An arginine near the C-terminus of the target, S23 ribosomal protein, stood out in the binding site, ringed by acidic side chains from a 70-residue, three-helix minibinder.

Target sequence: MSELIPKHGGFRKLRSFQVAQQVYDGTVYFCNRFIDKRSRTHDQMVQAARSGVQNIAEGSLAAATSKKMELKLTGVARASLGELLMDYEDYLRQRGLEKWSKEHPKARKIRDARPETVNWTLFGDRSDEELANIMICLINQASYLLWKQMQRLEQDFLNEGGFTERIYHARKQKRGY

Starting binder sequence: MTKKEAMRFLLRMLYKLAAGDDDITDEEWDILEEIARYIDEKSDPDDPDDQYIKALFTNVYMLIKFIINN

Here is the predicted structure of the unmutated complex.
């Protein structure tokens, strides 16, 4: 039984997993403080964050045996984090709160900190605006790290450009198929 | 189309393809081609939103290529 699982499923050492786990824990914390528990938004945000973490872990486990499954699971992880990103952006927009630019001093600080874990209970004095912006920064970081993991799978695409010609030919191939 | 609309579309495509729905409509292909032209002609490599759009598009494209080749 255990021998059917790859021995080097070291996903806990992946920076993408560590950041996604921080996002998941932070989203549970954020929603418990600022989102009505009876709202569908509460459950949808928590579930999107959980899906992101789980699919990163499962994609890492699949990497040893199935490139197809790694690509698929990593794709789902990115999609879940993207949905969560939009939920935080919508939270800020709907309440007239500021979304930090990339040049914002606090956004830079979050990008540079690189902690392995975060205890969100220490952030009790922080506003919903600040916490949402921290989550946005971390989600963007996790998504970027996942993109870098995918680079190894399609190096010619990343090195050559030509997105217009590539999609045009894919369309023709799919139709002719 | 705005950058935010492009991101939402690419996320929807990513979910669709990852779930195994391989039937890409002509409208979806048209949008993918529009985004591809934007990436090639107007994308700013120093703009984080453009970097994100490029990354999402790349993942969608790789899933499509995988589907075609299998």
């Amino acid at each position: 039984m255990s021998e059917l699982i790859p021995k080097h499923g070291g996903f806990r050492k992946l920076r993408s997993f560590q950041v996604a786990q921080q996002v998941y824990d932070g989203t549970v914390y954020f929603c418990n403080r600022f989102i009505d528990k009876r709202s569908r938004t509460h459950d949808q945000m928590v579930q999107a964050a959980r899906s992101g973490v789980q699919n990163i872990a499962e994609g890492s486990l699949a990497a040893a045996t199935s490139k197809k499954m790694e690509l698929k699971l990593t794709g789902v992880a990115r999609a879940s984090l993207g949905e969560l990103l939009m939920d935080y952006e919508d939270y800020l927009r709907q309440r007239g709160l500021e979304k930090w630019s990339k040049e914002h001093p606090k956004a830079r600080k979050i990008r540079d900190a690189r902690p392995e874990t975060v205890n969100w209970t220490l952030f009790g004095d922080r506003s919903d605006e600040e916490l949402a912006n921290i989550m946005i920064c971390l989600i963007n970081q996790a998504s970027y790290l996942l993109w870098k993991q995918m680079q190894r799978l399609e190096q010619d695409f990343l090195n050559e450009g030509g997105f217009t010609e590539r999609i045009y030919h894919a369309r023709k191939q799919k139709r002719g198929y | 189309m705005t950058k935010k609309e492009a991101m939402r579309f690419l996320l929807r495509m990513l979910y669709k393809l990852a779930a195994g729905d391989d039937d890409i409509t002509d409208e979806e292909w048209d949008i993918l081609e529009e985004i591809a032209r934007y990436i090639d002609e107007k994308s700013d490599p120093d703009d984080p939103d453009d970097q994100y759009i490029k990354a999402l598009f790349t993942n969608v494209y790789m899933l499509i290529k995988f589907i075609i080749n299998n």

That arginine, Arg171, lay on a target helix that also presented Phe163 and Ile167 to binder helix 2. Binder helix 1 ran along the target from Lys72 to Asp90, and helix 3 touched both regions. Each variant was made from the working design, the best one up to that point, and compared with it. All structures and binding effects described here were predicted by computation, and none was measured in an experiment.

## Variant 1: W29S and D40I

With W29S and D40I, both in helix 2, the binder underperformed the starting design in silico. Its Trp29 had rested against target Ile167, Ala170, Arg171 and Lys174, while its Asp40 had hydrogen-bonded to the backbone of target Phe163 and Thr164. The variant could not be placed reliably, but serine lacks the broad ring and an isoleucine side chain cannot accept hydrogen bonds, so either change may have been responsible. Neither was kept.

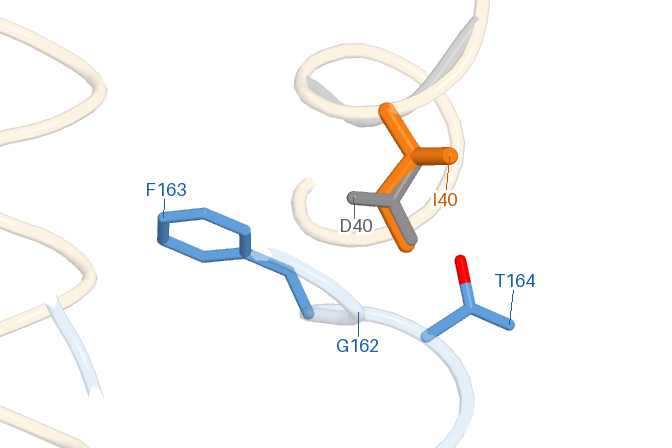
D40I overlaid on the earlier design's pose, with the old side chain in gray, the new one in orange and target Gly162, Phe163 and Thr164 in blue. These views use one predicted model apiece and draw its polar contacts as dashes; the discussion ignores those that don't recur across predictions.

## Variant 2: A18N

The helix 1 substitution A18N was predicted to be harmless but no help, and it was not retained. Binder Ala18 had made a hydrogen bond to target Lys72 through its backbone. Such a bond need not depend on the side chain, which might explain the tolerance, although the contacts of Asn18 remained uncertain.

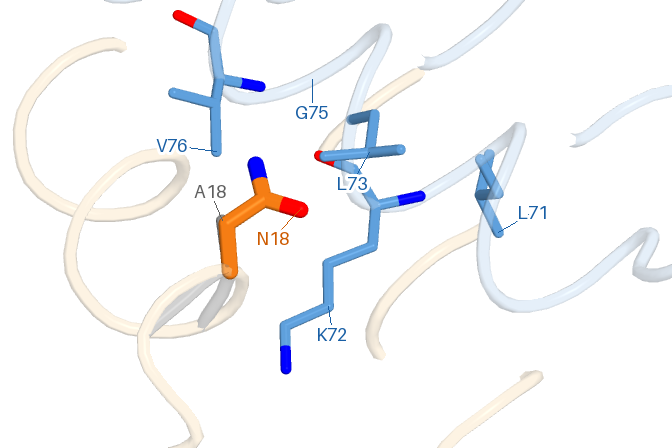
A18N overlaid on the earlier design's pose, near target Lys72, Gly75 and Val76.

## Variant 3: E33W and N59Y

Combining E33W in helix 2 with N59Y in helix 3 left the ranking about the same. Binder Glu33 had touched target Ile167 and formed a salt bridge with Arg171, whereas binder Asn59 had only grazed target Leu71, Gly75, Arg78 and Met150. No dependable arrangement emerged for the aromatic replacements. The salt bridge may have been dispensable, or the two substitutions may have offset each other. The starting design stayed in place.

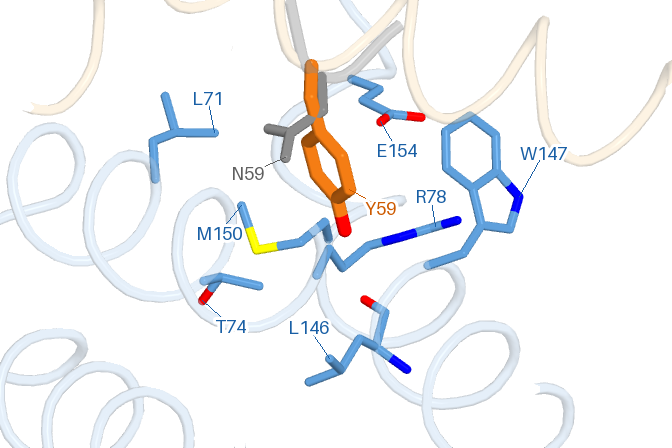
N59Y among target Leu71, Arg78, Trp147 and Met150.

## Variant 4: W29D and T58F

A variant carrying W29D in helix 2 and T58F in helix 3 was predicted to bind more weakly and was set aside. Binder Thr58 had lain against target Phe157, and binder Trp29 had covered the target surface from Ile167 to Lys174. The new contacts could not be established. A small, charged aspartate would be a poor cover for that surface, in keeping with variant 1, but the added bulk at position 58 could also have contributed.

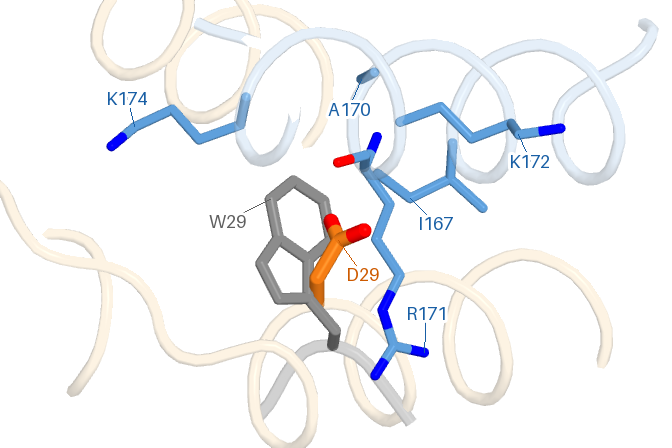
W29D superimposed on the earlier design's pose, facing target Ile167, Ala170, Arg171 and Lys174.

## Variant 5: K4R and A55G

Together, K4R in helix 1 and A55G in helix 3 outperformed the starting design in silico by a wide margin. Binder Lys4 had formed a salt bridge with target Glu89, and Arg4 paired with target Asp90 instead. Binder Ala55 had contacted target Trp147 and made a backbone hydrogen bond to Arg78, while Gly55 only brushed those residues.

Arginine's longer reach may have suited this acidic patch, and removing a methyl group may have let helix 3 settle against the target. Neither substitution was tested alone, so the credit could not be divided. Both entered the working design.

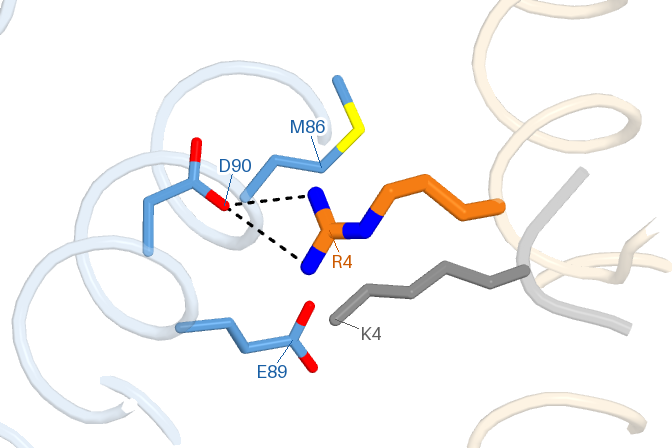
K4R beside target Met86, Glu89 and Asp90.

## Variant 6: E33Q

On its own, E33Q ranked far higher than the working design and was carried forward. Binder Gln33 kept the contact with target Ile167 and replaced the salt bridge to Arg171 with a hydrogen bond. Elsewhere, binder Tyr15 gained a hydrogen bond to the backbone of target Ser80, and binder Pro48 met target Lys102.

Binder Asp26 and Asp30 already paired with target Arg171, so a neutral amide may have eased the crowding of negative charge while preserving a polar contact. Tryptophan had also removed the charge in variant 3, without benefit, but it was much bulkier and came with a second substitution.

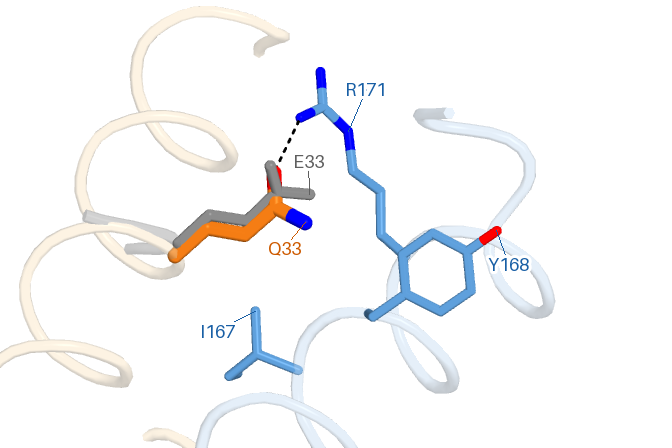
E33Q with target Ile167, Tyr168 and Arg171.

## Variant 7: N59E

N59E was predicted to be very harmful and was dropped. In the working design, binder Asn59 now hydrogen-bonded to the backbone of target Leu71 and Gly75 and nestled against Arg78 and Met150. The position of Glu59 was unresolved. A likely cost was burying a charged group that cannot donate hydrogen bonds, which would also fit the earlier tolerance of a neutral tyrosine here.

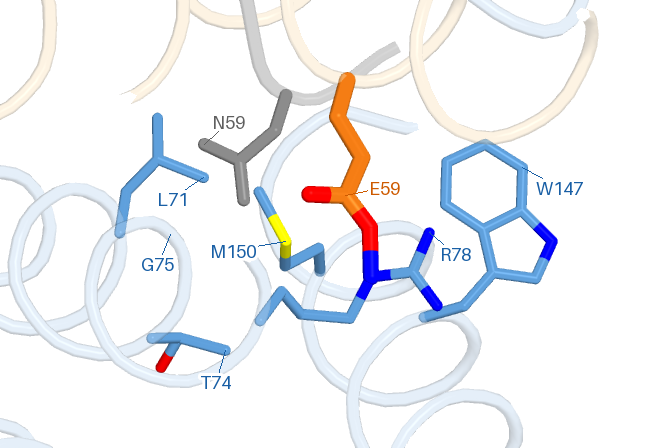
N59E amid target Leu71, Gly75, Arg78 and Met150.

## Variant 8: L14K and A18L

The helix 1 pair L14K and A18L ranked far lower, and neither was adopted. Binder Leu14 had covered target Gly75 and Ala79, but Lys14 reached only Ala79. Binder position 18 exchanged its contact with target Lys72 for one with Val76. Although binder Asp22 gained packing against target Lys174, binder Arg8, Leu11 and Tyr15 lost theirs against target Met86, Gly82 and Ala79, respectively. These losses suggested that the new charge, the extra bulk or both had unseated helix 1.

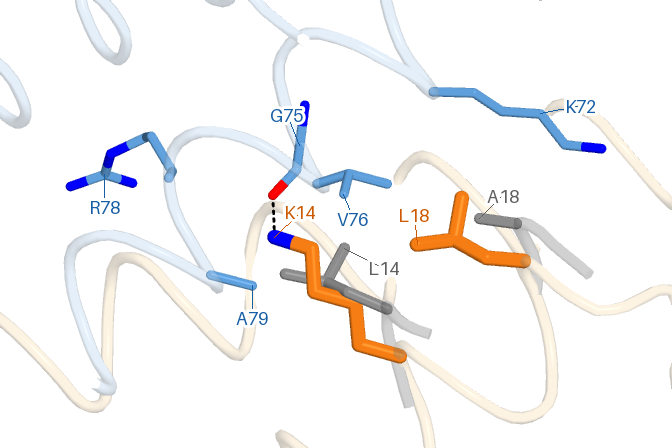
L14K and A18L opposite target Lys72, Gly75, Val76 and Ala79.

## Variant 9: M62A

After the helix 3 substitution M62A, the design was predicted to bind much more weakly. Binder Met62 had spanned target Leu71, Met150 and Glu154, whereas alanine scarcely reached Leu71. Distant contacts shifted too: binder Met7 met target Met86, while the losses included the salt bridge from binder Asp49 to target Lys99. The long, flexible methionine probably filled a space between target helices, and it was retained.

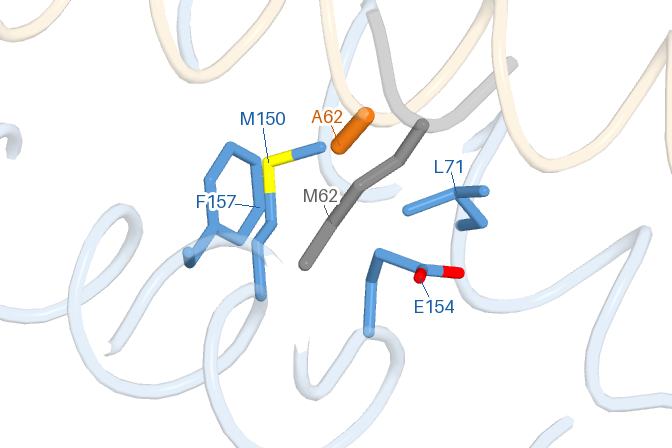
M62A next to target Leu71, Met150, Glu154 and Phe157.

## Variant 10: L14S

The single substitution L14S underperformed severely in silico and was discarded. Binder Leu14 had lain over target Gly75 and Ala79, and no trustworthy placement was obtained for the serine. Such small target residues leave a shallow nonpolar surface that leucine can cover well. A need for that cover would fit both this result and the one with lysine in variant 8.

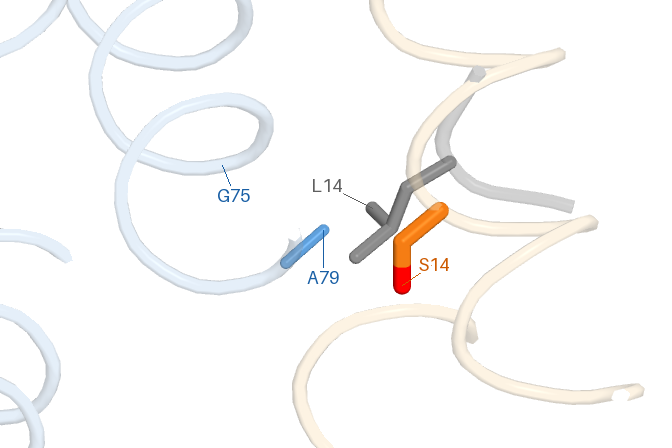
L14S across from target Gly75 and Ala79.

## Variant 11: N59E and K65L

Pairing N59E with K65L in helix 3 gave a variant that ranked far lower, leaving the working design unchanged. Binder Lys65 had no persistent target contact in the working design, and neither new side chain could be located with confidence. Glutamate in place of binder Asn59 had been enough for a large drop in variant 7, so the result showed only that the leucine did not rescue it.

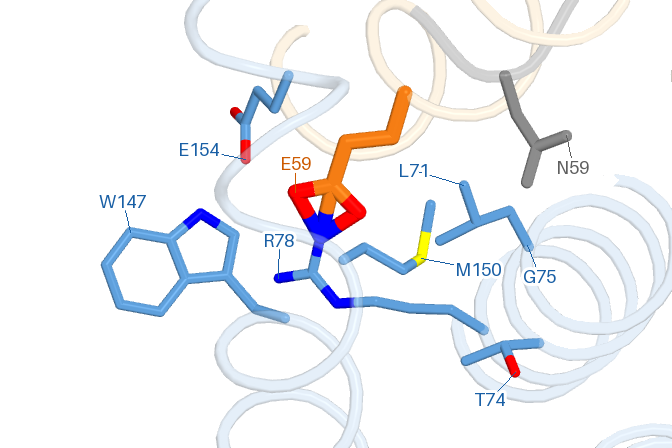
N59E with target Leu71, Gly75, Arg78, Met150 and Glu154.

## Variant 12: Q33E and K65M

Q33E and K65M together were predicted to be strongly harmful and were not kept. The first restored a negative charge where binder Gln33 had hydrogen-bonded to target Arg171, and the second replaced a lysine with no lasting target partner. The modelled complex was too uncertain to show new contacts. Variant 6 pointed to the returning glutamate as the likelier cause, though an effect of the methionine could not be excluded.

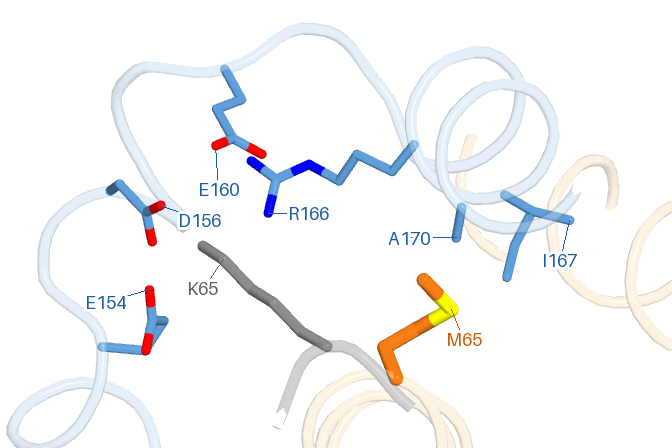
K65M overlaid on the earlier design's pose, with target Glu154, Asp156, Glu160 and Arg166.

## Variant 13: W29T and D40R

Much weaker binding was predicted for W29T with D40R, and the pair was rejected. Without a reliable pose, the explanation rested on the old contacts. Threonine offers little of the surface that binder Trp29 had spread over target Ile167, Ala170, Arg171 and Lys174. Binder Asp40 had engaged the backbone of target Phe163 and Thr164 at the start of a helix, where exposed amide groups generally favor a short acidic side chain over a long basic one. As in variant 1, the two effects could not be separated.

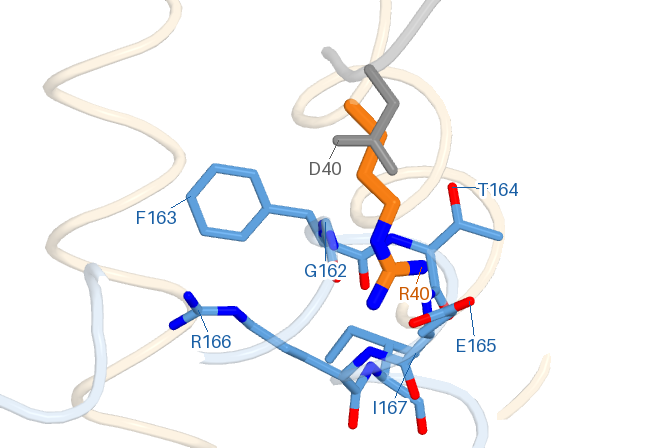
D40R superimposed on the earlier design's pose, beside target Gly162, Phe163, Thr164 and Arg166.

## Variant 14: L11I

With L11I in helix 1, the binder was predicted to bind more tightly, and it became the working design. Binder Ile11 touched target Ala79, Gly82 and Glu83, just as leucine had. Target Arg78 gained packing from binder Tyr52 and lost it from Asn59, and binder Arg4 lost a salt bridge it had by then formed with target Glu89. The differently branched side chain may have fitted better, but the contacts did not clearly explain the gain.

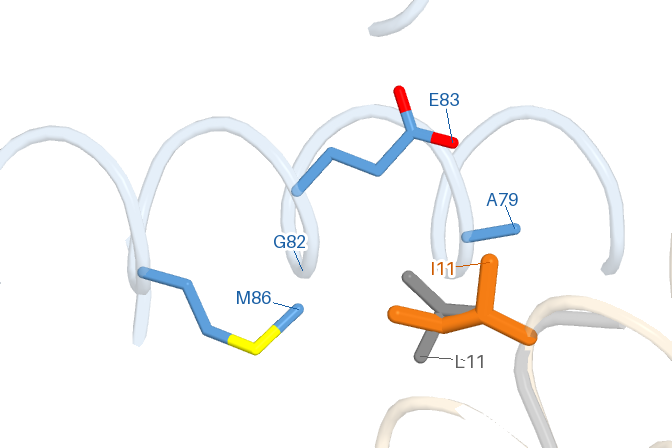
L11I against target Ala79, Gly82, Glu83 and Met86.

## Variant 15: R8M

R8M in helix 1 made no appreciable difference in silico and was not carried forward. Methionine leaned on target Met86 as binder Arg8 had, suggesting that this contact relied more on the side chain's nonpolar length than on its charge. Binder Asp40 lost a hydrogen bond to the backbone of target Gly162, and binder Thr58 parted from target Leu158, at no evident cost.

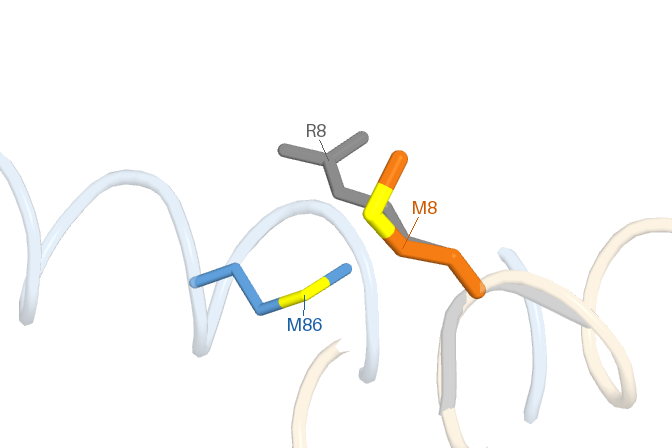
R8M alongside target Met86.

## Variant 16: L32I

The helix 2 substitution L32I ranked about level with the working design, which kept its leucine. Both isomers contacted target Ile167, so either shape appeared adequate. Binder Ile67 gained a contact with target Lys174, while binder Thr58 lost its contact with target Leu158.

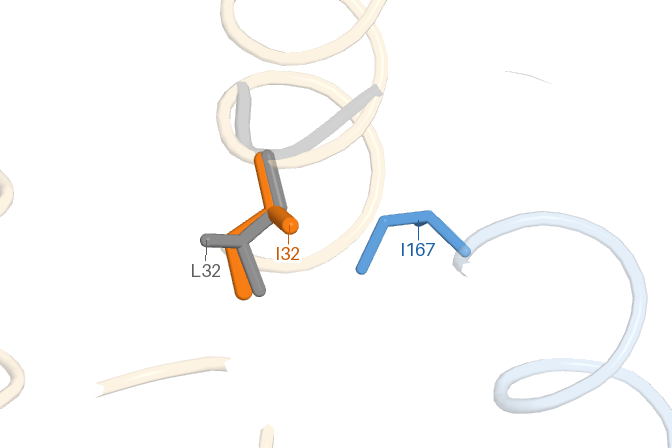
L32I next to target Ile167.

## The final design and the target's preferences

Variant 14 was the best design overall. It carried K4R, L11I, E33Q and A55G, ranked far higher than the starting design and had a confidently predicted interface.

Final binder sequence: MTKREAMRFLIRMLYKLAAGDDDITDEEWDILQEIARYIDEKSDPDDPDDQYIKGLFTNVYMLIKFIINN

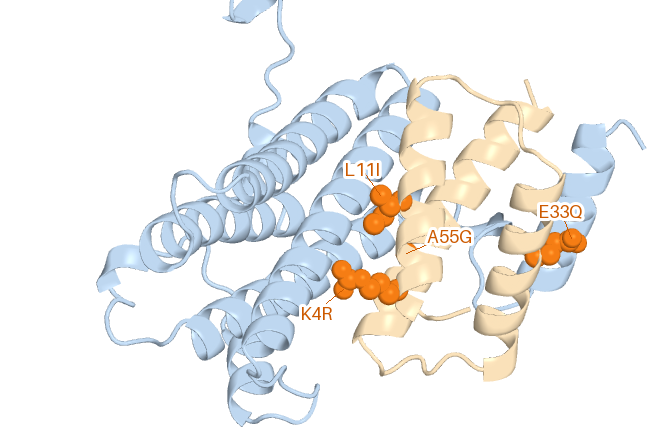
The whole final complex, with the target in pale blue, the binder in pale orange and the side chains that differ from the start as orange spheres.

On binder helix 1, the predictions favored nonpolar side chains over target Gly75, Ala79 and Gly82, with isoleucine at position 11 and leucine at 14. Arginine at position 4, near target Asp90, was favored jointly with glycine at 55. On helix 2, they favored neutral glutamine at position 33 beside target Arg171. They also supported keeping a broad aromatic ring at 29 and aspartate at 40, although these positions were only changed in double substitutions. On helix 3, they favored asparagine at 59 against the target backbone and a long nonpolar side chain at 62 between target Leu71 and Met150.

Binder positions 8 and 32 tolerated replacements that preserved their packing. The predictions argued against negative charge at 33 or 59, polar residues at 14 and truncation at 62, and against the tested combinations that shrank Trp29 or replaced Asp40.